# Nanobody replacements against a winged helix-turn-helix protein

The target is a winged helix-turn-helix domain-containing protein, possibly represented here by a single domain. The binder is a 126-residue nanobody, numbered sequentially rather than by an antibody scheme.

Target sequence: MNQNQQILNYMLEGNKITPLEALQKFNCLRLGARIWDLEKEYPALKIKHDLIEVESGKHVAEYSIEDLTLLLRSKTCK

Starting nanobody: EVQLQASGGGLVQAGGSLRLSCAASGRTSSIAVTAWFRQAPGKEREFVTAIQSRGGKTSYTDSVKGRFTISRDNAKNTVYLEMNSLKPEDTAVYYCATRTSSSGSRLPIGDLITYWGQGTQVTVSS

Computed backbone of the complex, before any changes:
């Protein structure tokens, strides 16, 4: 399973993901690029893009699934 | 592999209520999303509602918001659909479906669902 699918499945479970978590869990160095890949691959996927403050005082990205309604409505019934 | 058994369908008067159950077995820890779809005679299967396995986040199609509630019982590996204020247009075969996180296969673009259960008939008479 490639990194795109690993990250997608993690968020589909209801998890939020940061670049550090993506590195630790999936050996992913470029989470933002993987999120962009997912949004291209699944145009109806609604990913929430947040900025959060970490203990160093810096702000980092945090991604999660905003809503699955549009994606699931686009499912082919056949 | 995951097996899904939907149950709880039946005949009910308009304004009535039913509770559907979707019991999962097999590799249930791999389930990321459980969803209900429905298909009325002569119509395409349509999305109704979904619940994510962690955090309890839910999604609903507009026509059922406020009337239907999806919930999860992790101890029983079962997802419920409580249907209230039922209308004749809710008449359909209801299917339970899952997206699993342990699937190694790539699905076609736009295809989220990994496994489908057998349907259960809901009939709402006026």
């Amino acid at each position: 399973m490639n990194q795109n699918q690993q990250i997608l499945n993690y968020m589909l479970e209801g998890n939020k993901i940061t670049p550090l978590e993506a590195l630790q869990k999936f050996n992913c160095l470029r989470l933002g690029a993987r999120i962009w890949d997912l949004e291209k691959e699944y145009p109806a996927l609604k990913i929430k893009h947040d900025l959060i403050e970490v203990e160093s005082g810096k702000h980092v990205a945090e991604y999660s699934i905003e809503d699955l309604t549009l994606l699931l409505r686009s499912k082919t019934c056949k | 592999e995951v097996q899904l058994q939907a149950s709880g369908g039946g005949l009910v008067q308009a304004g009535g209520s039913l509770r559907l159950s979707c019991a999962a077995s097999g590799r249930t820890s791999s389930i990321a999303v459980t969803a209900w779809f429905r298909q009325a005679p002569g119509k395409e299967r349509e999305f109704v509602t979904a619940i994510q396995s962690r955090g309890g986040k839910t999604s609903y199609t507009d026509s059922v918001k406020g009337r239907f509630t999806i919930s999860r019982d992790n101890a029983k590996n079962t997802v419920y659909l409580e249907m209230n204020s039922l209308k004749p247009e809710d008449t359909a075969v209801y299917y339970c479906a899952t997206r699993t996180s342990s699937s190694g296969s790539r699905l076609p673009i736009g295809d989220l669902i990994t496994y489908w259960g057998q349907g259960t008939q809901v009939t709402v008479s006026s």

The target's site combines a helical surface bearing N9, L12 and E13 with another bearing L68, T69, L71 and L72. Around them lie G14, E41, Y42, E66 and the C-terminal tail, T76 to K78. All structures and outcomes here come from computational prediction, not from measurement.

Replacements are always in the nanobody. Each round is compared with the current lead, initially the starting design.

## Round 1

With V33→W in CDR1 and S103→R in CDR3, the modelled interaction gets much weaker. V33 rests against target L12 and L68, while S103 only grazes target M1. The variant has no reliable pose. Tryptophan may be too bulky for the space between the leucines, but the arginine could also contribute.

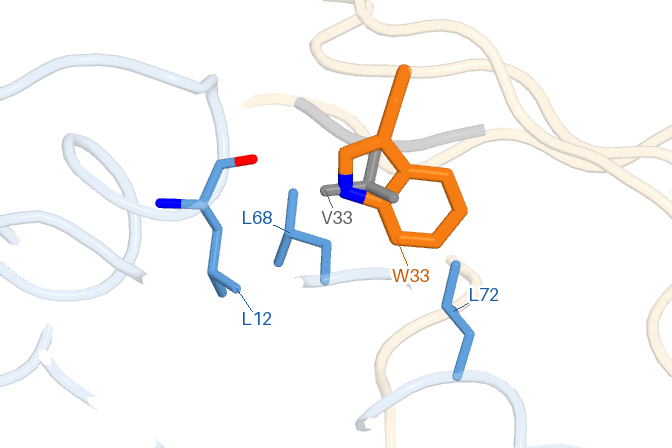
Close-up of V33→W near target L12, L68 and L72, with the old side chain gray, the new one orange and target residues blue. In every panel, a dashed line is a polar contact in that particular model; the text follows the consensus of the predictions, so the two can differ.

## Round 2

R99→P in CDR3 weakens the modelled interaction. The arginine hydrogen-bonds to target N9 and lies against L12, whereas the proline meets target L72 in a shifted pose. Binder Q52 trades its hydrogen bonds to the target's M11 and L12 backbone for one to L68. Proline's backbone constraint may drive this rearrangement, and the starting design remains the current lead.

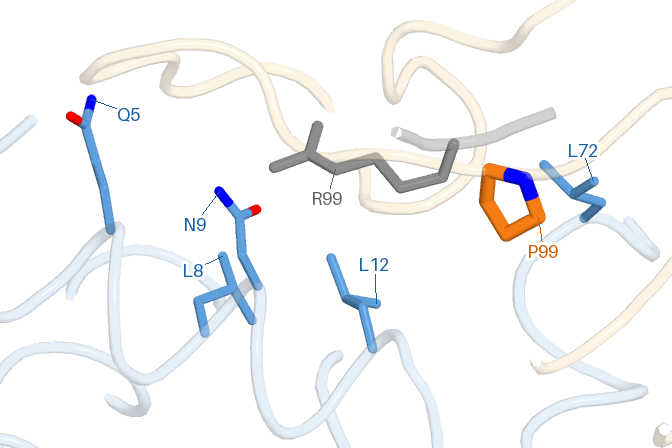
Close-up of R99→P with target Q5, L8, N9, L12 and L72.

## Round 3

A32→L in CDR1 and R99→A together make the modelled interaction stronger. A32 reaches only target E13, but leucine extends across N9, L12 and E13. A99 holds no lasting contact, and binder S101 loses its hydrogen bond to target E13. Leucine plausibly takes over surface vacated by the arginine, although neither replacement is tested alone. Both are carried forward.

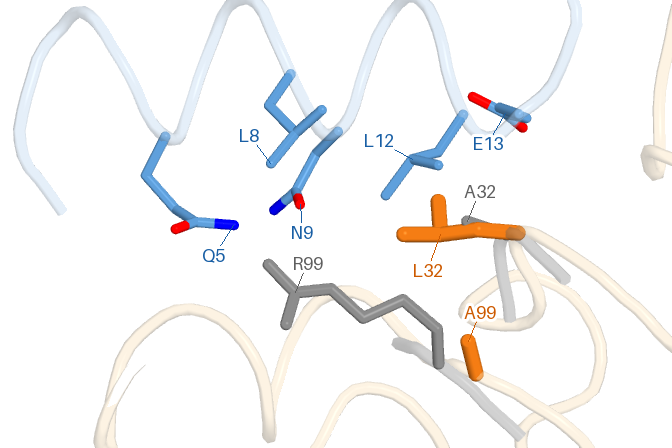
Close-up of A32→L and R99→A with target Q5, L8, N9, L12 and E13.

## Round 4

The CDR2 replacements S53→T and G55→T leave the modelled interaction far weaker. S53 forms a backbone-to-backbone hydrogen bond with target E13, and G55 brushes target G14. No dependable complex is predicted afterwards. The β-branched threonines may distort a turn that must fit closely against the target's backbone.

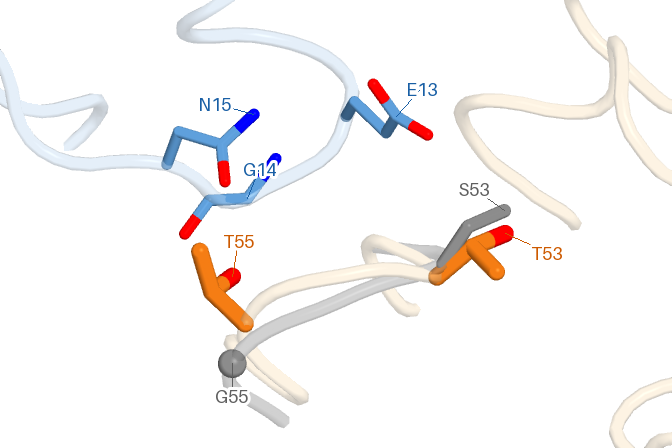
Close-up of S53→T and G55→T, laid onto the earlier pose, with target E13, G14 and N15.

## Round 5

After L112→G in CDR3, the modelled interaction weakens sharply. The leucine sits against target L72, and glycine keeps no stable contact. The nanobody shifts: its V33 leaves target L12 for T69 and L72, and its L32 loses target N9 and E13. The hydrophobic side chain at 112 therefore appears to help hold the whole pose.

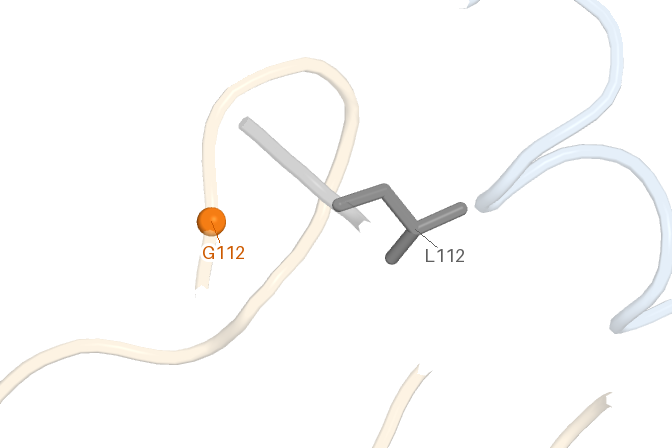
Close-up of L112→G, with the old binder laid onto the new pose and no target residue near enough to appear.

## Round 6

Combining V33→A with S105→R in CDR3 gives a much weaker modelled interaction. S105 has no regular target partner, while V33 covers target L12 and L68. The variant's placement is uncertain. Since round 1 also fares badly, position 33 may need a side chain near valine's size, though both tests include a new arginine.

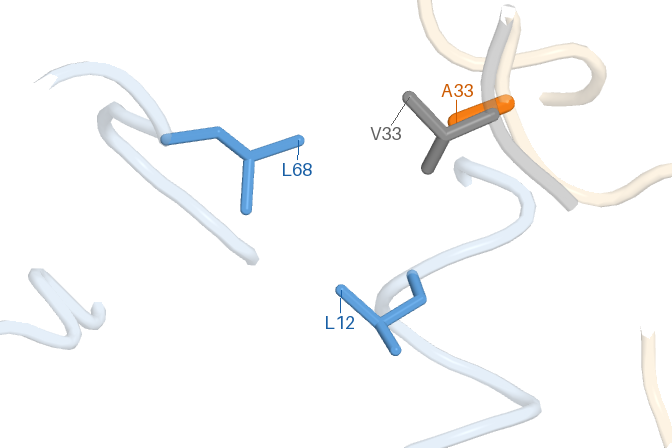
Close-up of V33→A, laid onto the earlier pose, with target L12 and L68.

## Round 7

G55→Y and S105→F greatly weaken the modelled interaction. Neither original residue offers much contact, only the light touch of G55 on target G14, yet no credible pose remains. The CDR2 turn may depend on glycine's backbone freedom, but an effect of the phenylalanine cannot be excluded.

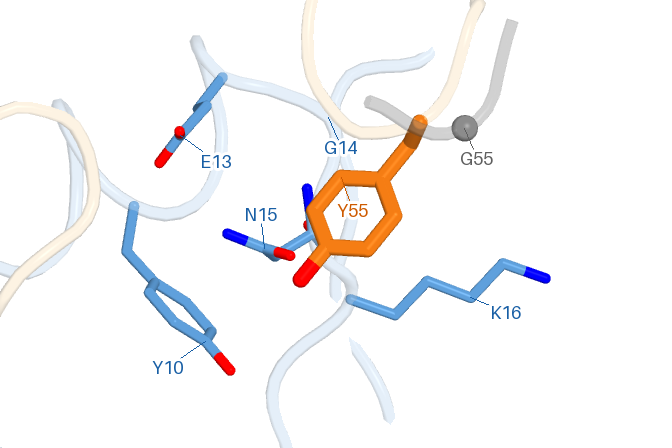
Close-up of G55→Y, laid onto the earlier pose, with target Y10, E13, G14, N15 and K16.

## Round 8

The modelled interaction is far weaker with L32→W and G55→N. The leucine's fit across target N9, L12 and E13 gives way to an unresolved pose. Tryptophan may crowd that helix, and even asparagine, which often substitutes for glycine in turns, may not suit position 55.

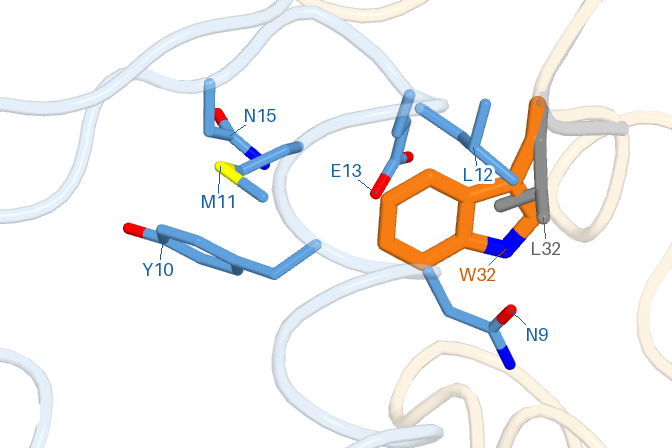
Close-up of L32→W, laid onto the earlier pose, with target N9, Y10, M11, L12, E13 and N15.

## Round 9

I109→G and D111→N, both in CDR3, strengthen the modelled interaction. I109 leans on target Y42, whereas glycine just reaches target E41. D111 forms a salt bridge with target K78, whereas asparagine lightly meets target K75, T76 and C77. These reduced contacts do not explain the gain, which may reflect a more relaxed loop. The pair joins the current lead.

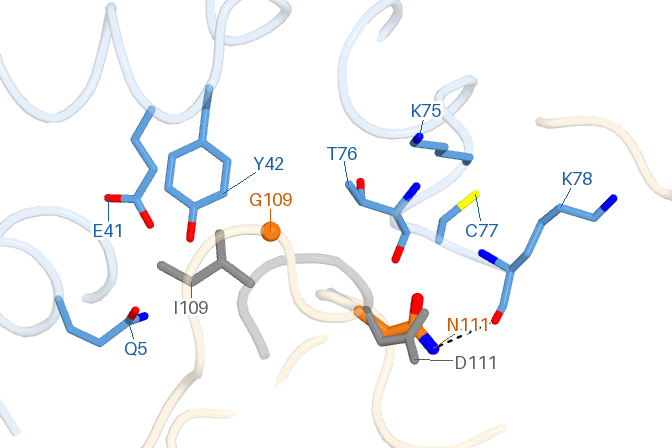
Close-up of I109→G and D111→N with target Q5, E41, Y42, K75, T76, C77 and K78.

## Round 10

G110→D in CDR3 leaves the modelled interaction essentially unchanged. Neither residue engages the target consistently, so the added charge seems to find no partner. Binder Q52 exchanges contact with target L68 for E13. The current lead keeps its glycine.

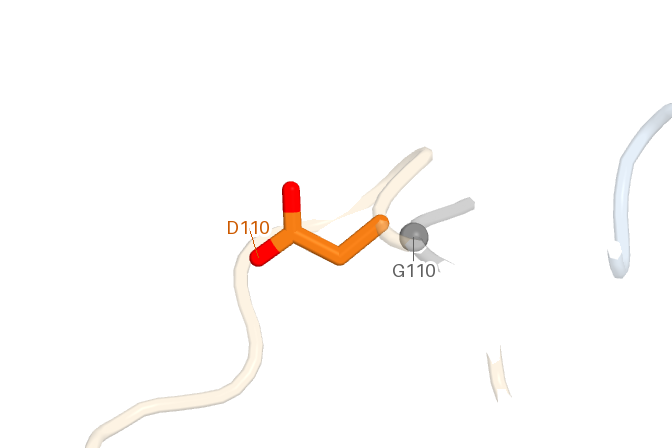
Close-up of G110→D, with no target residue within drawing range.

## Round 11

With P108→A in CDR3, the modelled interaction stays about level. Proline rests on target E41, while alanine only skims E41 and Y42. Binder L112 gains contact with target L12 and L72, perhaps offsetting the loss. The replacement is not kept.

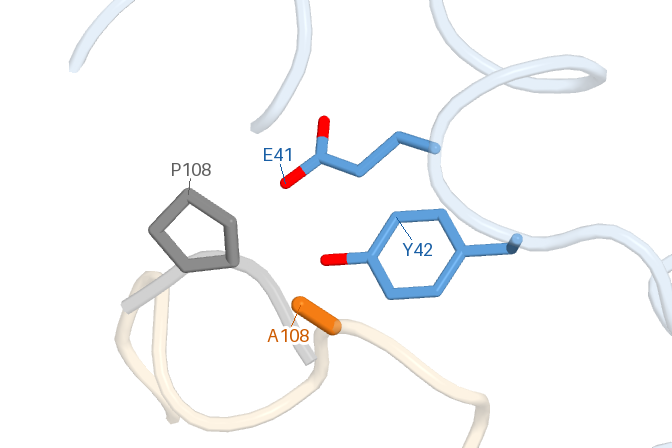
Close-up of P108→A with target E41 and Y42.

## Round 12

Pairing L32→V with P108→I makes the modelled interaction much weaker. The original residues cover target N9, L12, E13 and E41, and the variant cannot be placed reliably. Valine may be too short to span the helix. Position 108 tolerates alanine, but that does not clear the bulkier isoleucine.

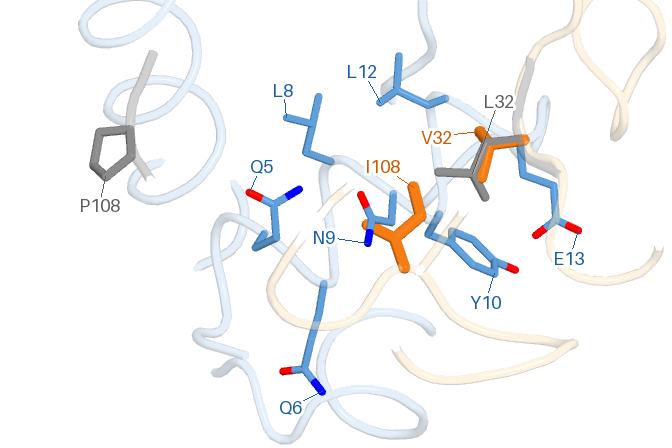
Close-up of L32→V and P108→I, laid onto the earlier pose, with target Q5, Q6, L8, N9, Y10, L12 and E13.

## Round 13

L32→Q and S101→T, the latter in CDR3, weaken the modelled interaction severely. S101 has only glancing contact with target M1 and N9, so L32 is the more substantial loss. No trustworthy pose emerges. A polar amide may cover target L12 poorly, although the threonine's share is unknown.

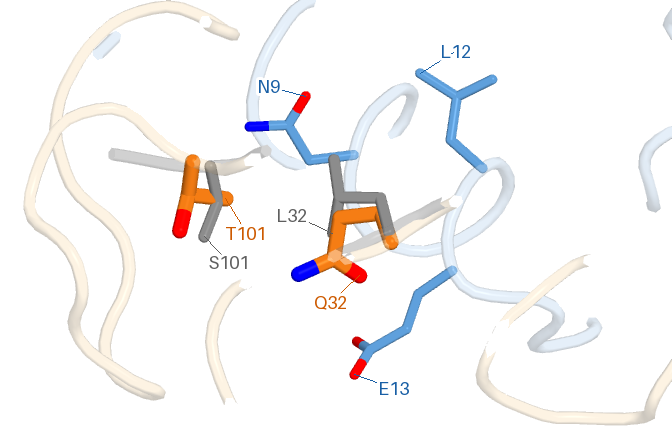
Close-up of L32→Q and S101→T, laid onto the earlier pose, with target N9, L12 and E13.

## Round 14

With R54→H in CDR2 and N111→L, the modelled interaction becomes far weaker. R54 holds target E13 through a backbone hydrogen bond, packing and a salt bridge, while N111 brushes the target's tail. The variant finds no well-defined pose. Histidine, shorter and mostly neutral, is unlikely to keep the salt bridge, and leucine may suit the largely polar tail poorly.

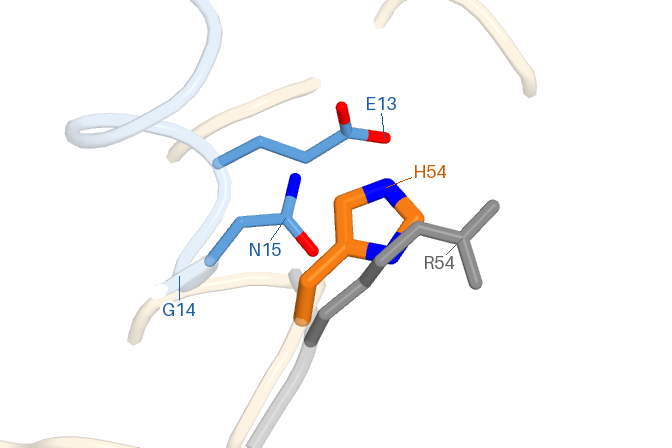
Close-up of R54→H, laid onto the earlier pose, with target E13, G14 and N15.

## Round 15

L32→Y alone produces a much weaker modelled interaction. Tyrosine retains contact with target L12 and E13 and hydrogen-bonds to E13, but loses N9. The pose moves, taking binder V33 off target L12 and binder F47 off target T69 and L72. The ring seems too large for the original arrangement, and the new hydrogen bond does not compensate.

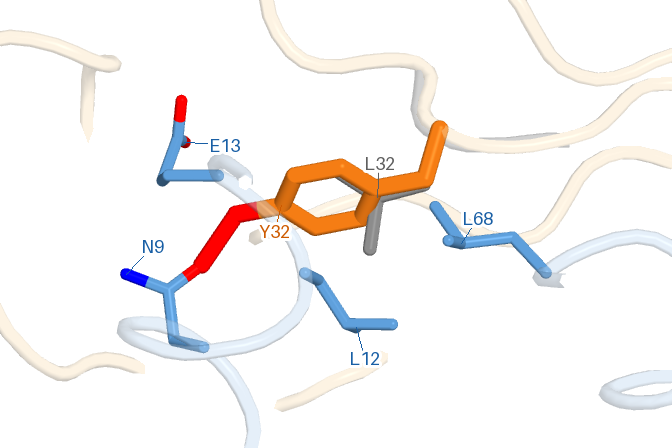
Close-up of L32→Y, with the old binder laid onto the new pose, showing target N9, L12, E13 and L68.

## Round 16

Q52→I in CDR2 and G110→L cause a steep weakening of the modelled interaction. Q52 hydrogen-bonds to the backbone of target M11 and L12 and nestles against L12, G14 and L68, while G110 has no persistent partner. The resulting pose is unreliable. Isoleucine's side chain cannot make those hydrogen bonds, a likely cause, though leucine at 110 is not tested separately.

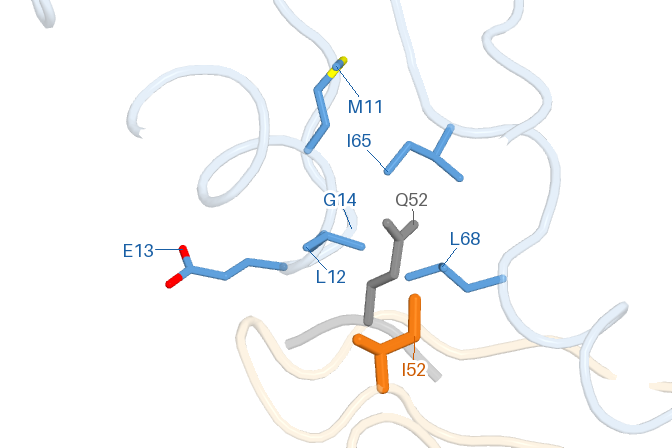
Close-up of Q52→I with target M11, L12, E13, G14, I65 and L68.

## Round 17

S29→D in CDR1 makes no appreciable difference to the modelled interaction. Neither serine nor aspartate maintains contact with the target, consistent with a position outside the interface. The current lead stands.

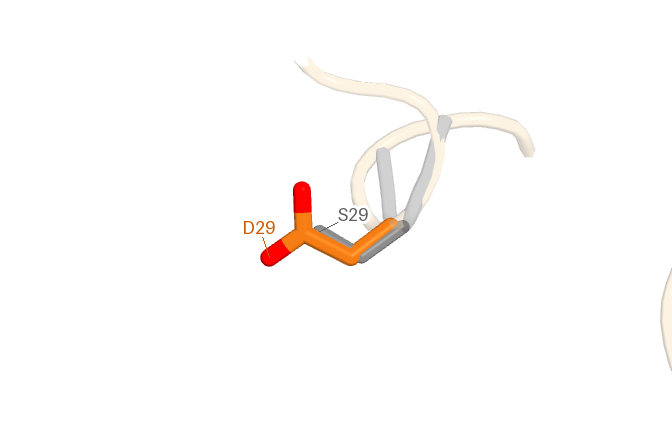
Close-up of S29→D, with no target residue close enough to show.

## Round 18

The modelled interaction gets stronger with L107→S in CDR3. Both residues make only marginal contact with target Y42, but binder L112 now also packs against target L12. The benefit is probably indirect, with the small polar residue letting the loop settle against the hydrophobic surface. S107 is carried forward.

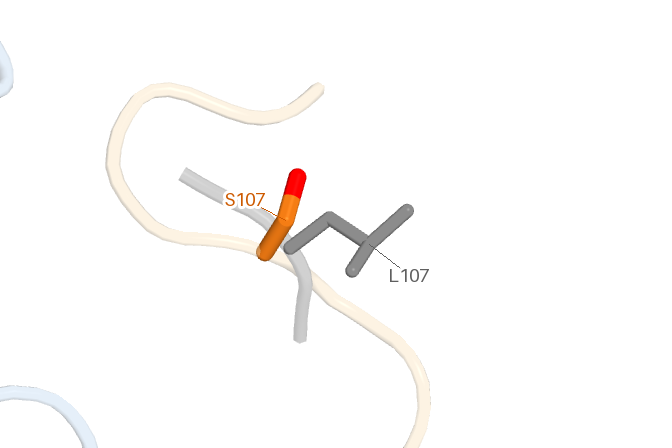
Close-up of L107→S, with no target residue near enough to be drawn.

## Round 19

S107→T with L112→V renders the modelled interaction much weaker. S107 grazes target Y42, while L112 lies against target L12, Y42 and L71. The variant has no convincing pose. As in round 5, shortening residue 112 probably removes needed hydrophobic contact, although threonine may also disturb the loop.

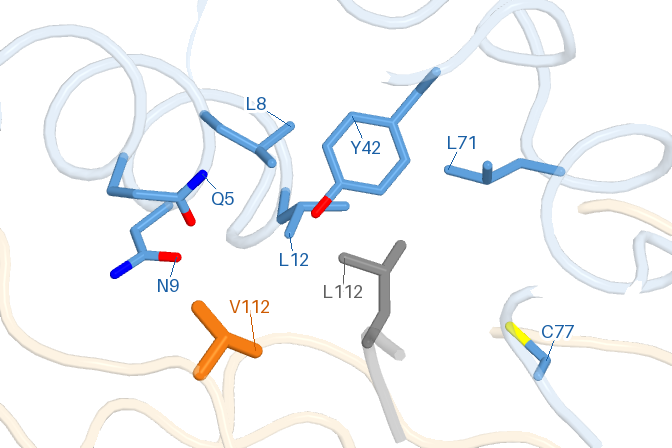
Close-up of L112→V, laid onto the earlier pose, with target Q5, L8, N9, L12, Y42, L71 and C77.

## The final design

The best design is the round 18 variant, carrying A32→L, R99→A, L107→S, I109→G and D111→N. Its modelled interaction is far stronger than that of the starting design, and its interface is predicted with confidence.

Final nanobody: EVQLQASGGGLVQAGGSLRLSCAASGRTSSILVTAWFRQAPGKEREFVTAIQSRGGKTSYTDSVKGRFTISRDNAKNTVYLEMNSLKPEDTAVYYCATATSSSGSRSPGGNLITYWGQGTQVTVSS

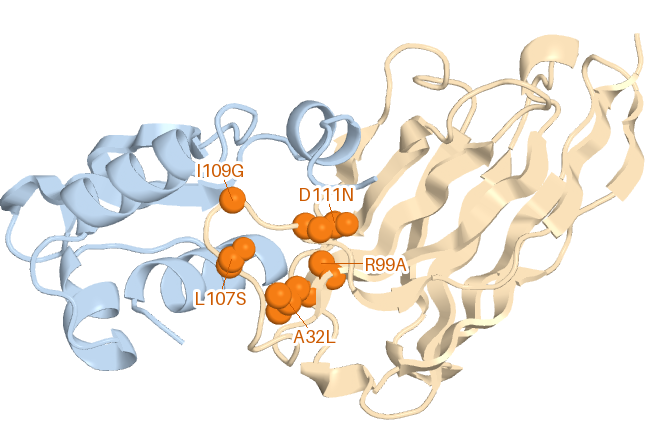
The whole final complex, with the target pale blue, the binder pale orange and side chains that differ from the start as orange spheres.

## What this target wants from a binder

The predictions favor medium-sized aliphatic side chains around target L12. Binder L32 spans the helix, V33 bridges target L12 and L68, and L112 reaches target L12, Y42 and L71. Framework F47 adds an aromatic surface over target T69, L72 and R73.

Beside this core, the models favor polar groups that pair with the target's backbone. Binder Q52 bonds to target M11 and L12, the backbones of binder S53 and R54 to target E13, and binder K57 and S59 to target E66 and L68.

In CDR3, the favored design has small residues at 99, 107 and 109. Its G109 and G110 backbones hydrogen-bond to target Y42, and its R106 to target Q5 and N9. The target's tail is met by binder N111 and I113, and by a salt bridge from framework E44 to target K78.

The clearest things to avoid, each tested alone, are tyrosine at 32, proline at 99 and glycine at 112. Paired replacements also argue, less directly, against other departures from L32 and L112, resizing V33, or altering Q52 through G55. Overall, the predictions favor a closely fitted hydrophobic core, an intact CDR2 turn and little bulk at 107 and 109.